The nanobody covered a largely helical face of ArsR2, an arsenic resistance transcriptional regulator from Gammaproteobacteria. On this surface, a helix end and its adjoining loop lay beside further helices bearing both polar and hydrophobic side chains.

Target sequence: MDESLKLFKALADETRLQLILLLTHGPMCVCDLMSAIDESQPKVSRHLALLRDDNILVGERKGKWVYYELNPDLPENWTQILNIAANTHKDELLQKVSHLNTCETANPQRCN

Starting nanobody: EVQLVESGGGLVQAGGSLRLSCVASGIIIENGFLAWYRQPPGNERDWVATIGVFLTRYADSVKGRFTVSRDNAKNTLYLQMNSLEPEDTATYYCWDLNSRIWGQGTLVTVSS

The two are predicted to dock like this:
């Protein structure tokens, strides 16, 4: 009961929905998330904190940067909901973030 | 019942190439989220790459050297690993977001 409301409340915001659906594609740092959805650092960081506080995301330091990822302990029905949402919005989100797929050369300093 | 079976690991010299396979059953990998992780000896499991709905993403340490792909007809995920380095030595695991099932792993050893 409360678990489902937590997920739906988290998803009931365009910015948080975009962040979550990007993070279904693996860990991302704040810098990459800002660039992907074209939003300010204060706004992105606020939403990431809300999602972390609700245990939807976890943060992990890897070298110099903090990466966010989906909590590996999310219930299976939650990950199924996220998969449906990603497929429903894939054309819109792909158009917004297609530059991430066309990155040909590794650039390890993207998060600064 | 979901199962993921990795294969293709082995011993290779630095600078060499390997292609790993992950055959899936019990799920359809088209329109899903599949990832490769690796666990170096004595270390934590690290994310390598994800092929998802609208993005394909790689860890910075493997960008430009590794390529993930899927063959929907064979329901199989691949990891093409080029320019291998001793630091790539690990057990490589396939992972499915929706079911949260891991494969058994396949060992890759890169000798100097």
């Amino acid at each position: 009961m409360d678990e489902s409301l937590k997920l739906f409340k988290a998803l009931a915001d365009e910015t948080r929905l975009q962040l979550i659906l990007l993070l279904t594609h693996g860990p991302m740092c704040v810098c990459d998330l800002m660039s992907a959805i074209d939003e300010s650092q204060p706004k992105v960081s606020r939403h990431l904190a809300l999602l972390r506080d609700d245990n939807i995301l976890v943060g992990e330091r890897k070298g110099k940067w903090v990466y966010y990822e989906l909590n590996p302990d999310l219930p299976e029905n939650w990950t199924q909901i996220l998969n449906i949402a990603a497929n429903t919005h894939k054309d819109e989100l792909l158009q917004k973030v297609s530059h991430l797929n066309t990155c040909e050369t590794a650039n390890p300093q993207r998060c600064n | 019942e979901v199962q993921l079976v990795e294969s293709g690991g082995g011993l290779v010299q630095a600078g060499g190439s390997l292609r790993l396979s992950c055959v899936a059953s019990g799920i359809i990998i088209e329109n899903g989220f599949l990832a490769w992780y690796r666990q170096p000896p004595g270390n934590e499991r690290d994310w390598v790459a994800t092929i998802g709905v609208f993005l394909t993403r790689y860890a910075d340490s493997v960008k430009g050297r590794f390529t993930v792909s899927r063959d929907n007809a064979k329901n199989t995920l691949y990891l093409q690993m080029n320019s291998l380095e001793p630091e790539d030595t690990a057990t490589y695991y396939c992972w499915d977001l929706n079911s949260r099932i891991w494969g058994q792993g396949t060992l890759v050893t890169v000798s100097s």

Residues are numbered sequentially along each chain, not by an antibody scheme. All structures and effects described here came from computational prediction and assessment of the interface, not from measurement.

At the start, the nanobody's CDR1 lay against target T24, H25 and N83 to N87. CDR2 wrapped around target H25 and reached toward L93, L94 and N101, while CDR3 met the stretch from P72 to N83. Each candidate was made from the current lead, initially the starting design, and compared with it.

## Candidate 1: R57Y/S99A

R57Y in CDR2 with S99A in CDR3 sharply reduced predicted binding, leaving no reliable model of the complex. Binder R57 had hydrogen-bonded to the backbone of target H25, G26 and P27, whereas S99 only grazed target E76. Tyrosine cannot reproduce arginine's fan of hydrogen-bond donors, a plausible cause, although the swaps were not separated.

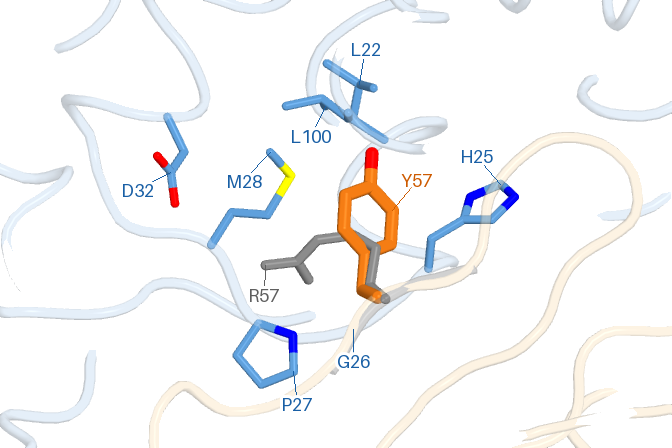
R57Y laid onto the earlier design's pose near target H25, G26 and P27, with the old side chain gray, the new one orange and target residues blue. Throughout, dashed lines are the polar contacts of just the one model drawn; only those that persist from model to model count as bonds in the text.

## Candidate 2: L97F

With L97F in CDR3, predicted affinity decreased greatly. The leucine had rested on target T79 and hydrogen-bonded to it through the backbone. The variant could not be placed with confidence, so no new contacts were available to explain the result.

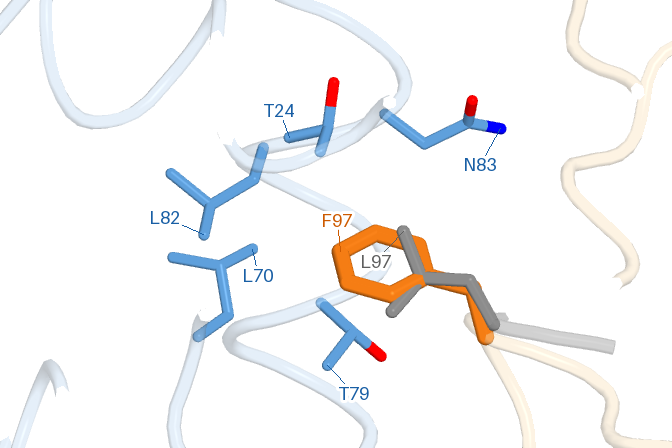
L97F near target T24, L70, T79 and L82.

## Candidate 3: G32L

G32L in CDR1 reduced predicted binding. Like the glycine, the leucine only skimmed target N83, while binder F54 lost its packing on target L21 and binder R100 on target D73. The added bulk apparently brought nothing to offset these losses.

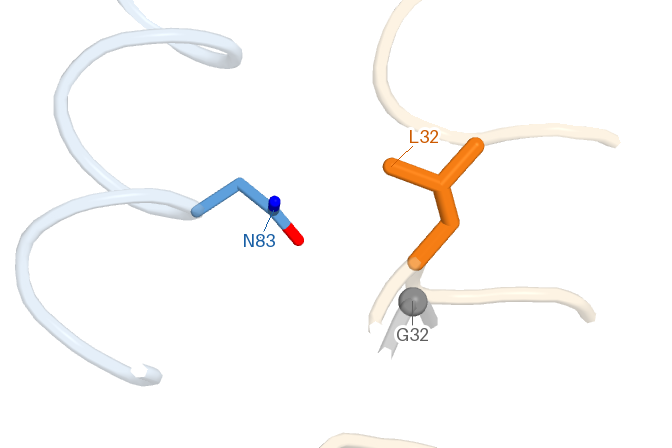
G32L beside target N83.

## Candidate 4: N98A

Predicted affinity decreased with N98A in CDR3. Alanine kept the backbone hydrogen bond to target T79 and the packing on N83. The cost may have arisen in CDR2, where binder F54 and L55 lost their backbone hydrogen bonds to target H25.

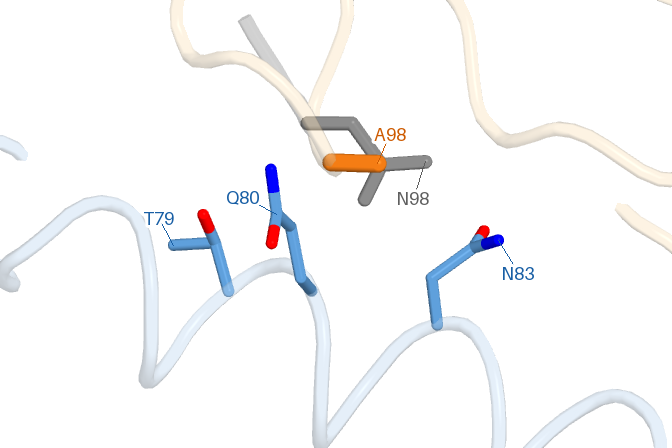
N98A near target T79, Q80 and N83.

## Candidate 5: T56Q/L97T

Combining T56Q in CDR2 with L97T greatly reduced predicted binding, and no dependable pose emerged. The original residues had made backbone hydrogen bonds to target N101 and T79, respectively. Threonine offers less hydrophobic surface than leucine, but neither swap could be singled out.

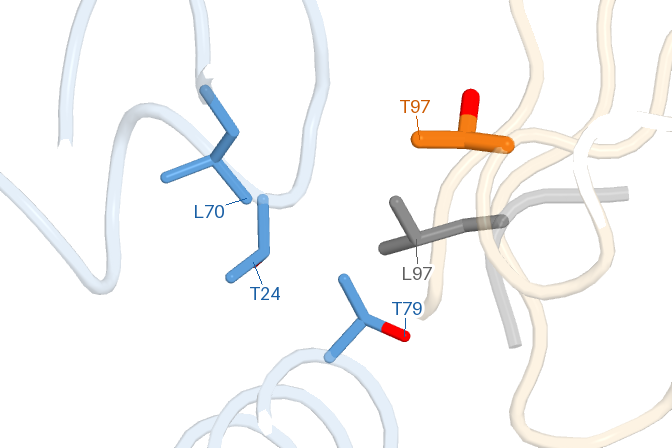
L97T near target T24, L70 and T79.

## Candidate 6: V53P/L97F

Predicted affinity increased with V53P in CDR2 plus L97F, and this candidate became the current lead. Proline gave up valine's backbone hydrogen bond to target H25 but stayed against A86, N87 and K90. Where leucine had packed only on target T79, phenylalanine also reached T24, L70 and L82, a largely nonpolar patch suited to an aromatic ring. Binder N31 gained a hydrogen bond to target K90.

Since L97F alone had fared badly, the ring's benefit seemed to depend on the proline, which perhaps stiffened CDR2 in a compatible shape.

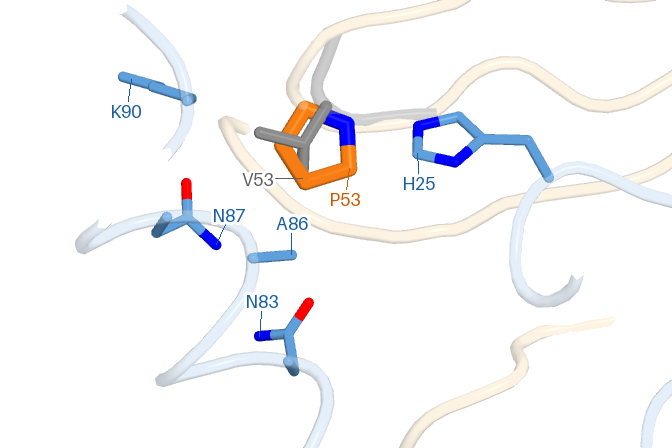
V53P near target H25, A86, N87 and K90.

## Candidate 7: F33I

F33I in CDR1 greatly improved predicted binding and was carried forward. Isoleucine kept the contacts with target T24, H25 and N83 but no longer reached A86. Binder F54 picked up target L22, and binder R100 picked up target T79. A smaller hydrophobic side chain may have let the neighboring loops settle more closely.

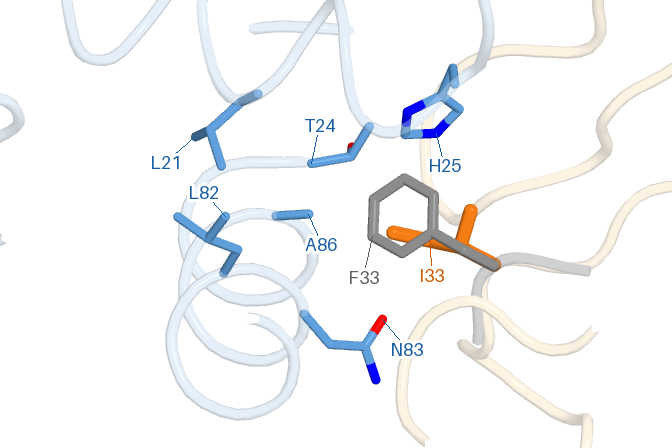
F33I near target T24, H25, N83 and A86.

## Candidate 8: G32L

On the current lead, G32L left predicted binding essentially unchanged and was not kept. Leucine again hardly met target N83. Binder N31 and I33 gained backbone hydrogen bonds to that residue, while binder N98 lost its bond to target Q80. In neither background did the leucine find a surface to pack against.

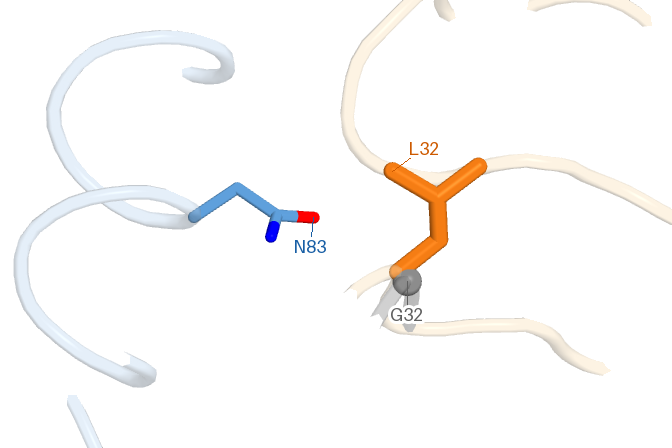
G32L next to target N83.

## Candidate 9: G52Q

A large decrease in predicted affinity followed G52Q in CDR2. Glycine had only brushed target H25, whereas glutamine packed on it and hydrogen-bonded to both H25 and T24. However, binder N31 lost its hold on target N87 and binder I33 left target T24, while framework residues found new partners in target K62 and E69. Making room for the glutamine probably displaced the nanobody.

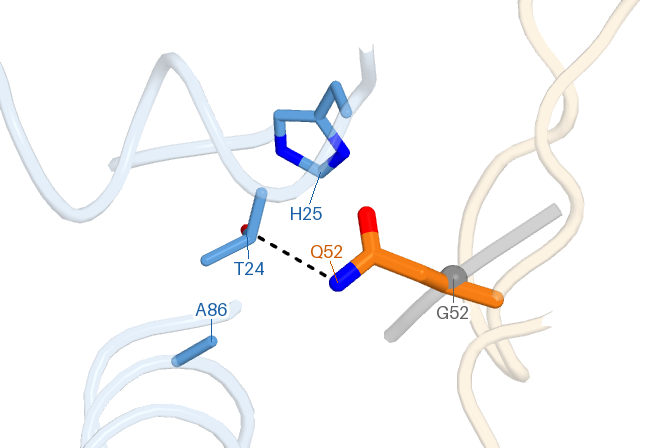
G52Q near target T24, H25 and A86.

## Candidate 10: L55I

L55I in CDR2 made no appreciable difference to predicted affinity, and leucine stayed. Both isomers packed on target H25, with isoleucine touching V97 in place of L100. Although neighboring binder F54 lost target L21 and A86, the site seemed to accept either shape.

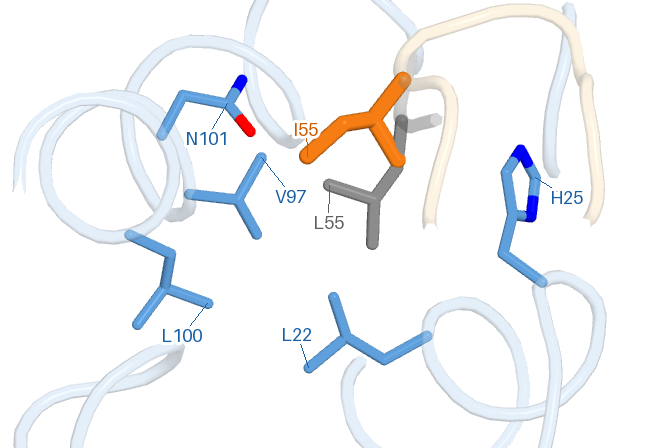
L55I near target H25, V97 and L100.

## Candidate 11: F97A

Predicted binding was greatly reduced by F97A. The ring had covered target T24, L70, T79 and L82, but alanine made only glancing contact with T79 and N83. Vacating this patch was the likely cause, and a new salt bridge from binder R57 to target D32 did not compensate.

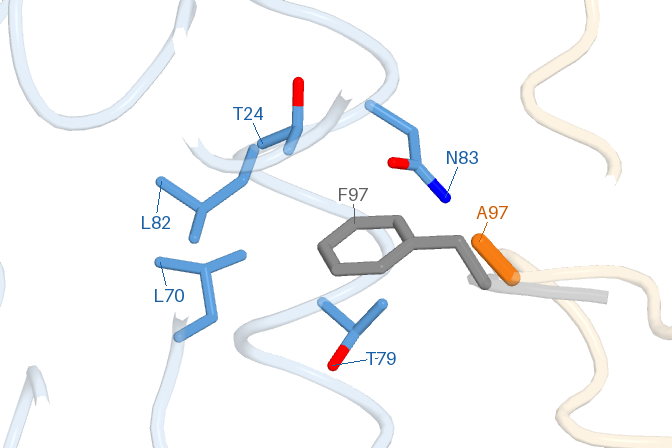
F97A near target T24, L70, T79 and L82.

## Candidate 12: P53G/R100A

P53G together with R100A in CDR3 caused a steep decrease in predicted affinity. Glycine abandoned proline's packing on target A86, N87 and K90. Alanine lost arginine's hydrogen bond to the target P72 backbone and its packing on T79. Contacts thinned at separate sites, so each swap's share remained unknown.

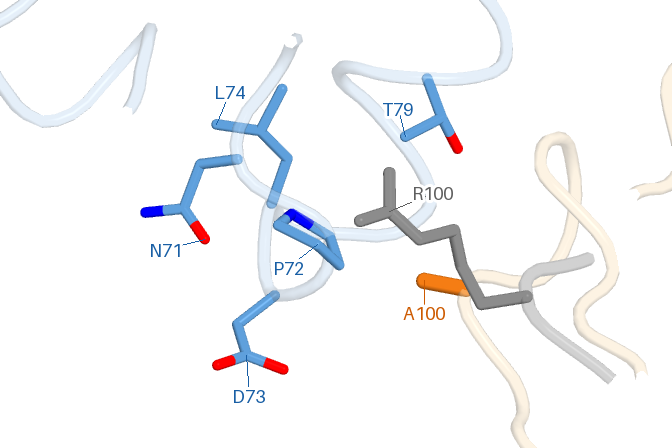
R100A near target P72, L74 and T79.

## Candidate 13: N98A

Applied to the current lead, N98A improved predicted binding and was retained. Asparagine had used its side chain to hydrogen-bond to target Q80. Alanine bonded to both T79 and Q80 through its backbone and still packed on Q80 and N83, while binder F97 gained a backbone bond to target T79.

The small side chain may have let CDR3 approach the helix more closely. Because the same swap had hurt the starting design, its value apparently depended on the intervening changes.

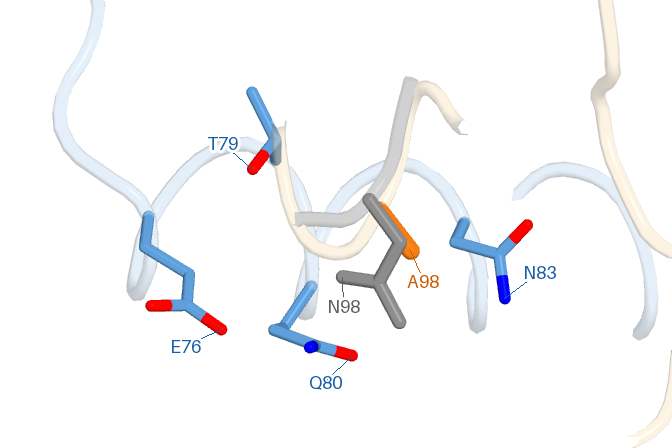
N98A near target T79, Q80 and N83.

## Candidate 14: I33Y

With I33Y, predicted binding was sharply reduced. Tyrosine kept target T24 and H25 and added A86, but binder P53 lost target A86 and N87, and binder N31 lost its bond to target K90. Phenylalanine here had also reached A86 and fared worse than isoleucine, suggesting that an aromatic ring crowded this space.

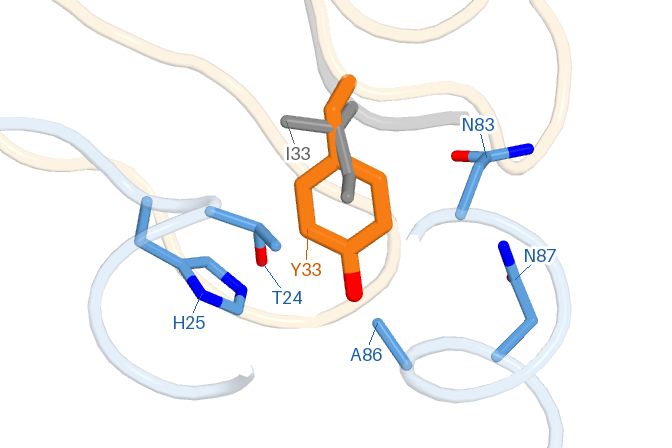
I33Y near target T24, H25, A86 and N87.

## Candidate 15: L55I/R57V

Predicted affinity decreased for L55I/R57V. Isoleucine preserved leucine's packing on target H25 and V97. Valine, short and nonpolar, lost arginine's hydrogen bonds to the target H25 to P27 backbone and its packing on M28. Since L55I alone had been neutral on an earlier lead, R57V was the likelier cause.

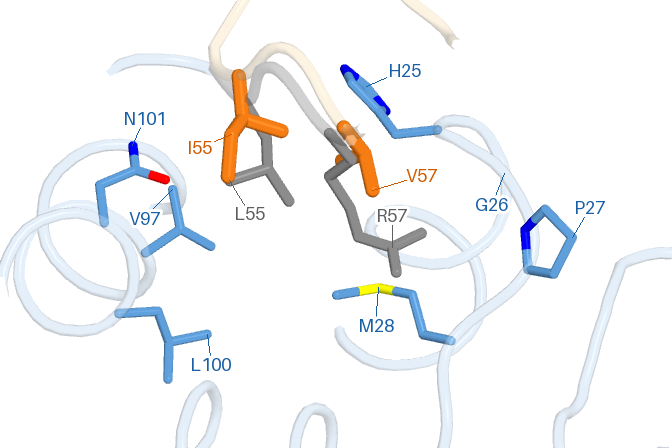
L55I/R57V near target H25, G26, P27, M28 and V97.

## Candidate 16: I33F/R100Y

I33F/R100Y greatly decreased predicted affinity, and the complex could not be modelled reliably. Phenylalanine restored the bulk whose removal had helped earlier. Tyrosine replaced an arginine that hydrogen-bonded to the backbone of target P72 and L74. Either swap, or both, could have been responsible.

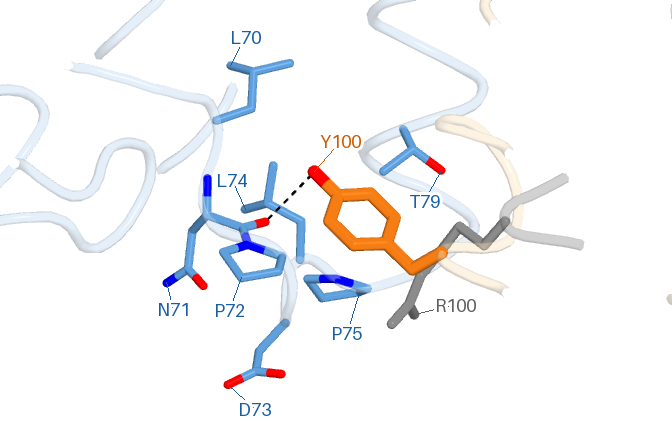
R100Y near target P72, L74 and T79.

## Candidate 17: R100K

Predicted binding was virtually unchanged by R100K, so arginine remained. Lysine kept the hydrogen bonds to the backbone of target P72 and L74, packed on E76 and T79 as before, and added packing on L74. A long side chain with a positive tip seemed sufficient to serve this loop's carbonyls.

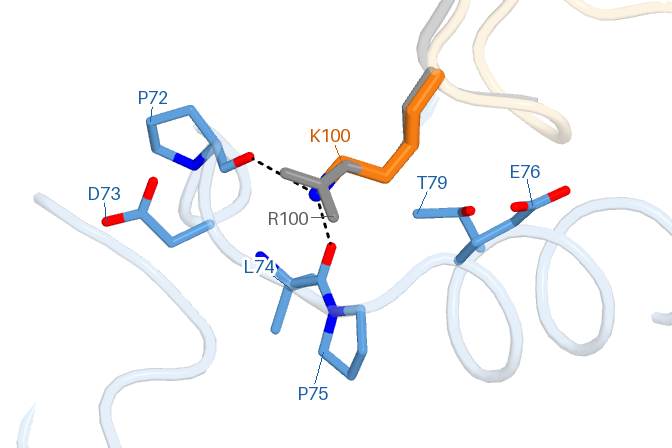
R100K near target P72, L74, E76 and T79.

## Candidate 18: L55S

L55S held predicted affinity about level and was not adopted. Serine largely gave up leucine's packing on target H25 and V97, but binder P53 and F54, respectively, took up those contacts. The neighbors may have compensated, leaving little dependence on this side chain.

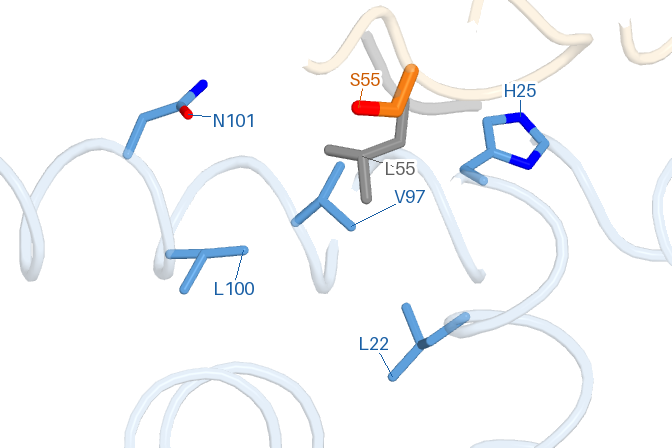
L55S near target H25 and V97.

## The resulting design

Candidate 13 was the best overall, carrying F33I/V53P/L97F/N98A. Its modelled interface was confident, and its predicted binding was greatly improved over the start.

Final nanobody: EVQLVESGGGLVQAGGSLRLSCVASGIIIENGILAWYRQPPGNERDWVATIGPFLTRYADSVKGRFTVSRDNAKNTLYLQMNSLEPEDTATYYCWDFASRIWGQGTLVTVSS

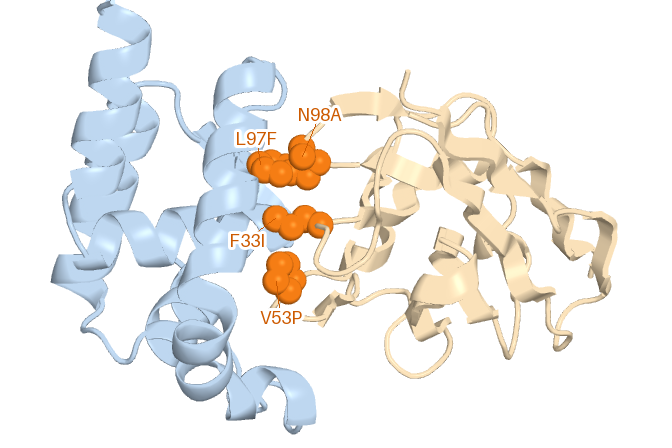
The whole final complex, with the target pale blue, the binder pale orange and side chains that differ from the start as orange spheres.

## What the target wanted

The predictions favored hydrophobic packing flanked by hydrogen bonds to the target's backbone. Binder F97 covered target T24, L70, T79 and L82, but was favorable only alongside P53, which rested on target A86, N87 and K90. With these in place, a medium-sized aliphatic residue suited binder position 33, and alanine then suited position 98. Binder F54 lay among target L21, L22, L93 and L94, and binder N31 bonded to target N87 and K90, though neither was varied.

Long, positively charged side chains appeared to suit the target's loops: arginine at binder position 57 for H25 to P27, and arginine or lysine at position 100 for P72 and L74. Binder position 55 tolerated leucine, isoleucine or serine, and leucine at 32 offered no gain.

The predictions argued against aromatic rings at binder position 33, replacing G52 with a side chain as large as glutamine, and shrinking F97 to alanine. Removing the positive charge at 57 or 100 also looked unfavorable, although it was tested only in paired swaps.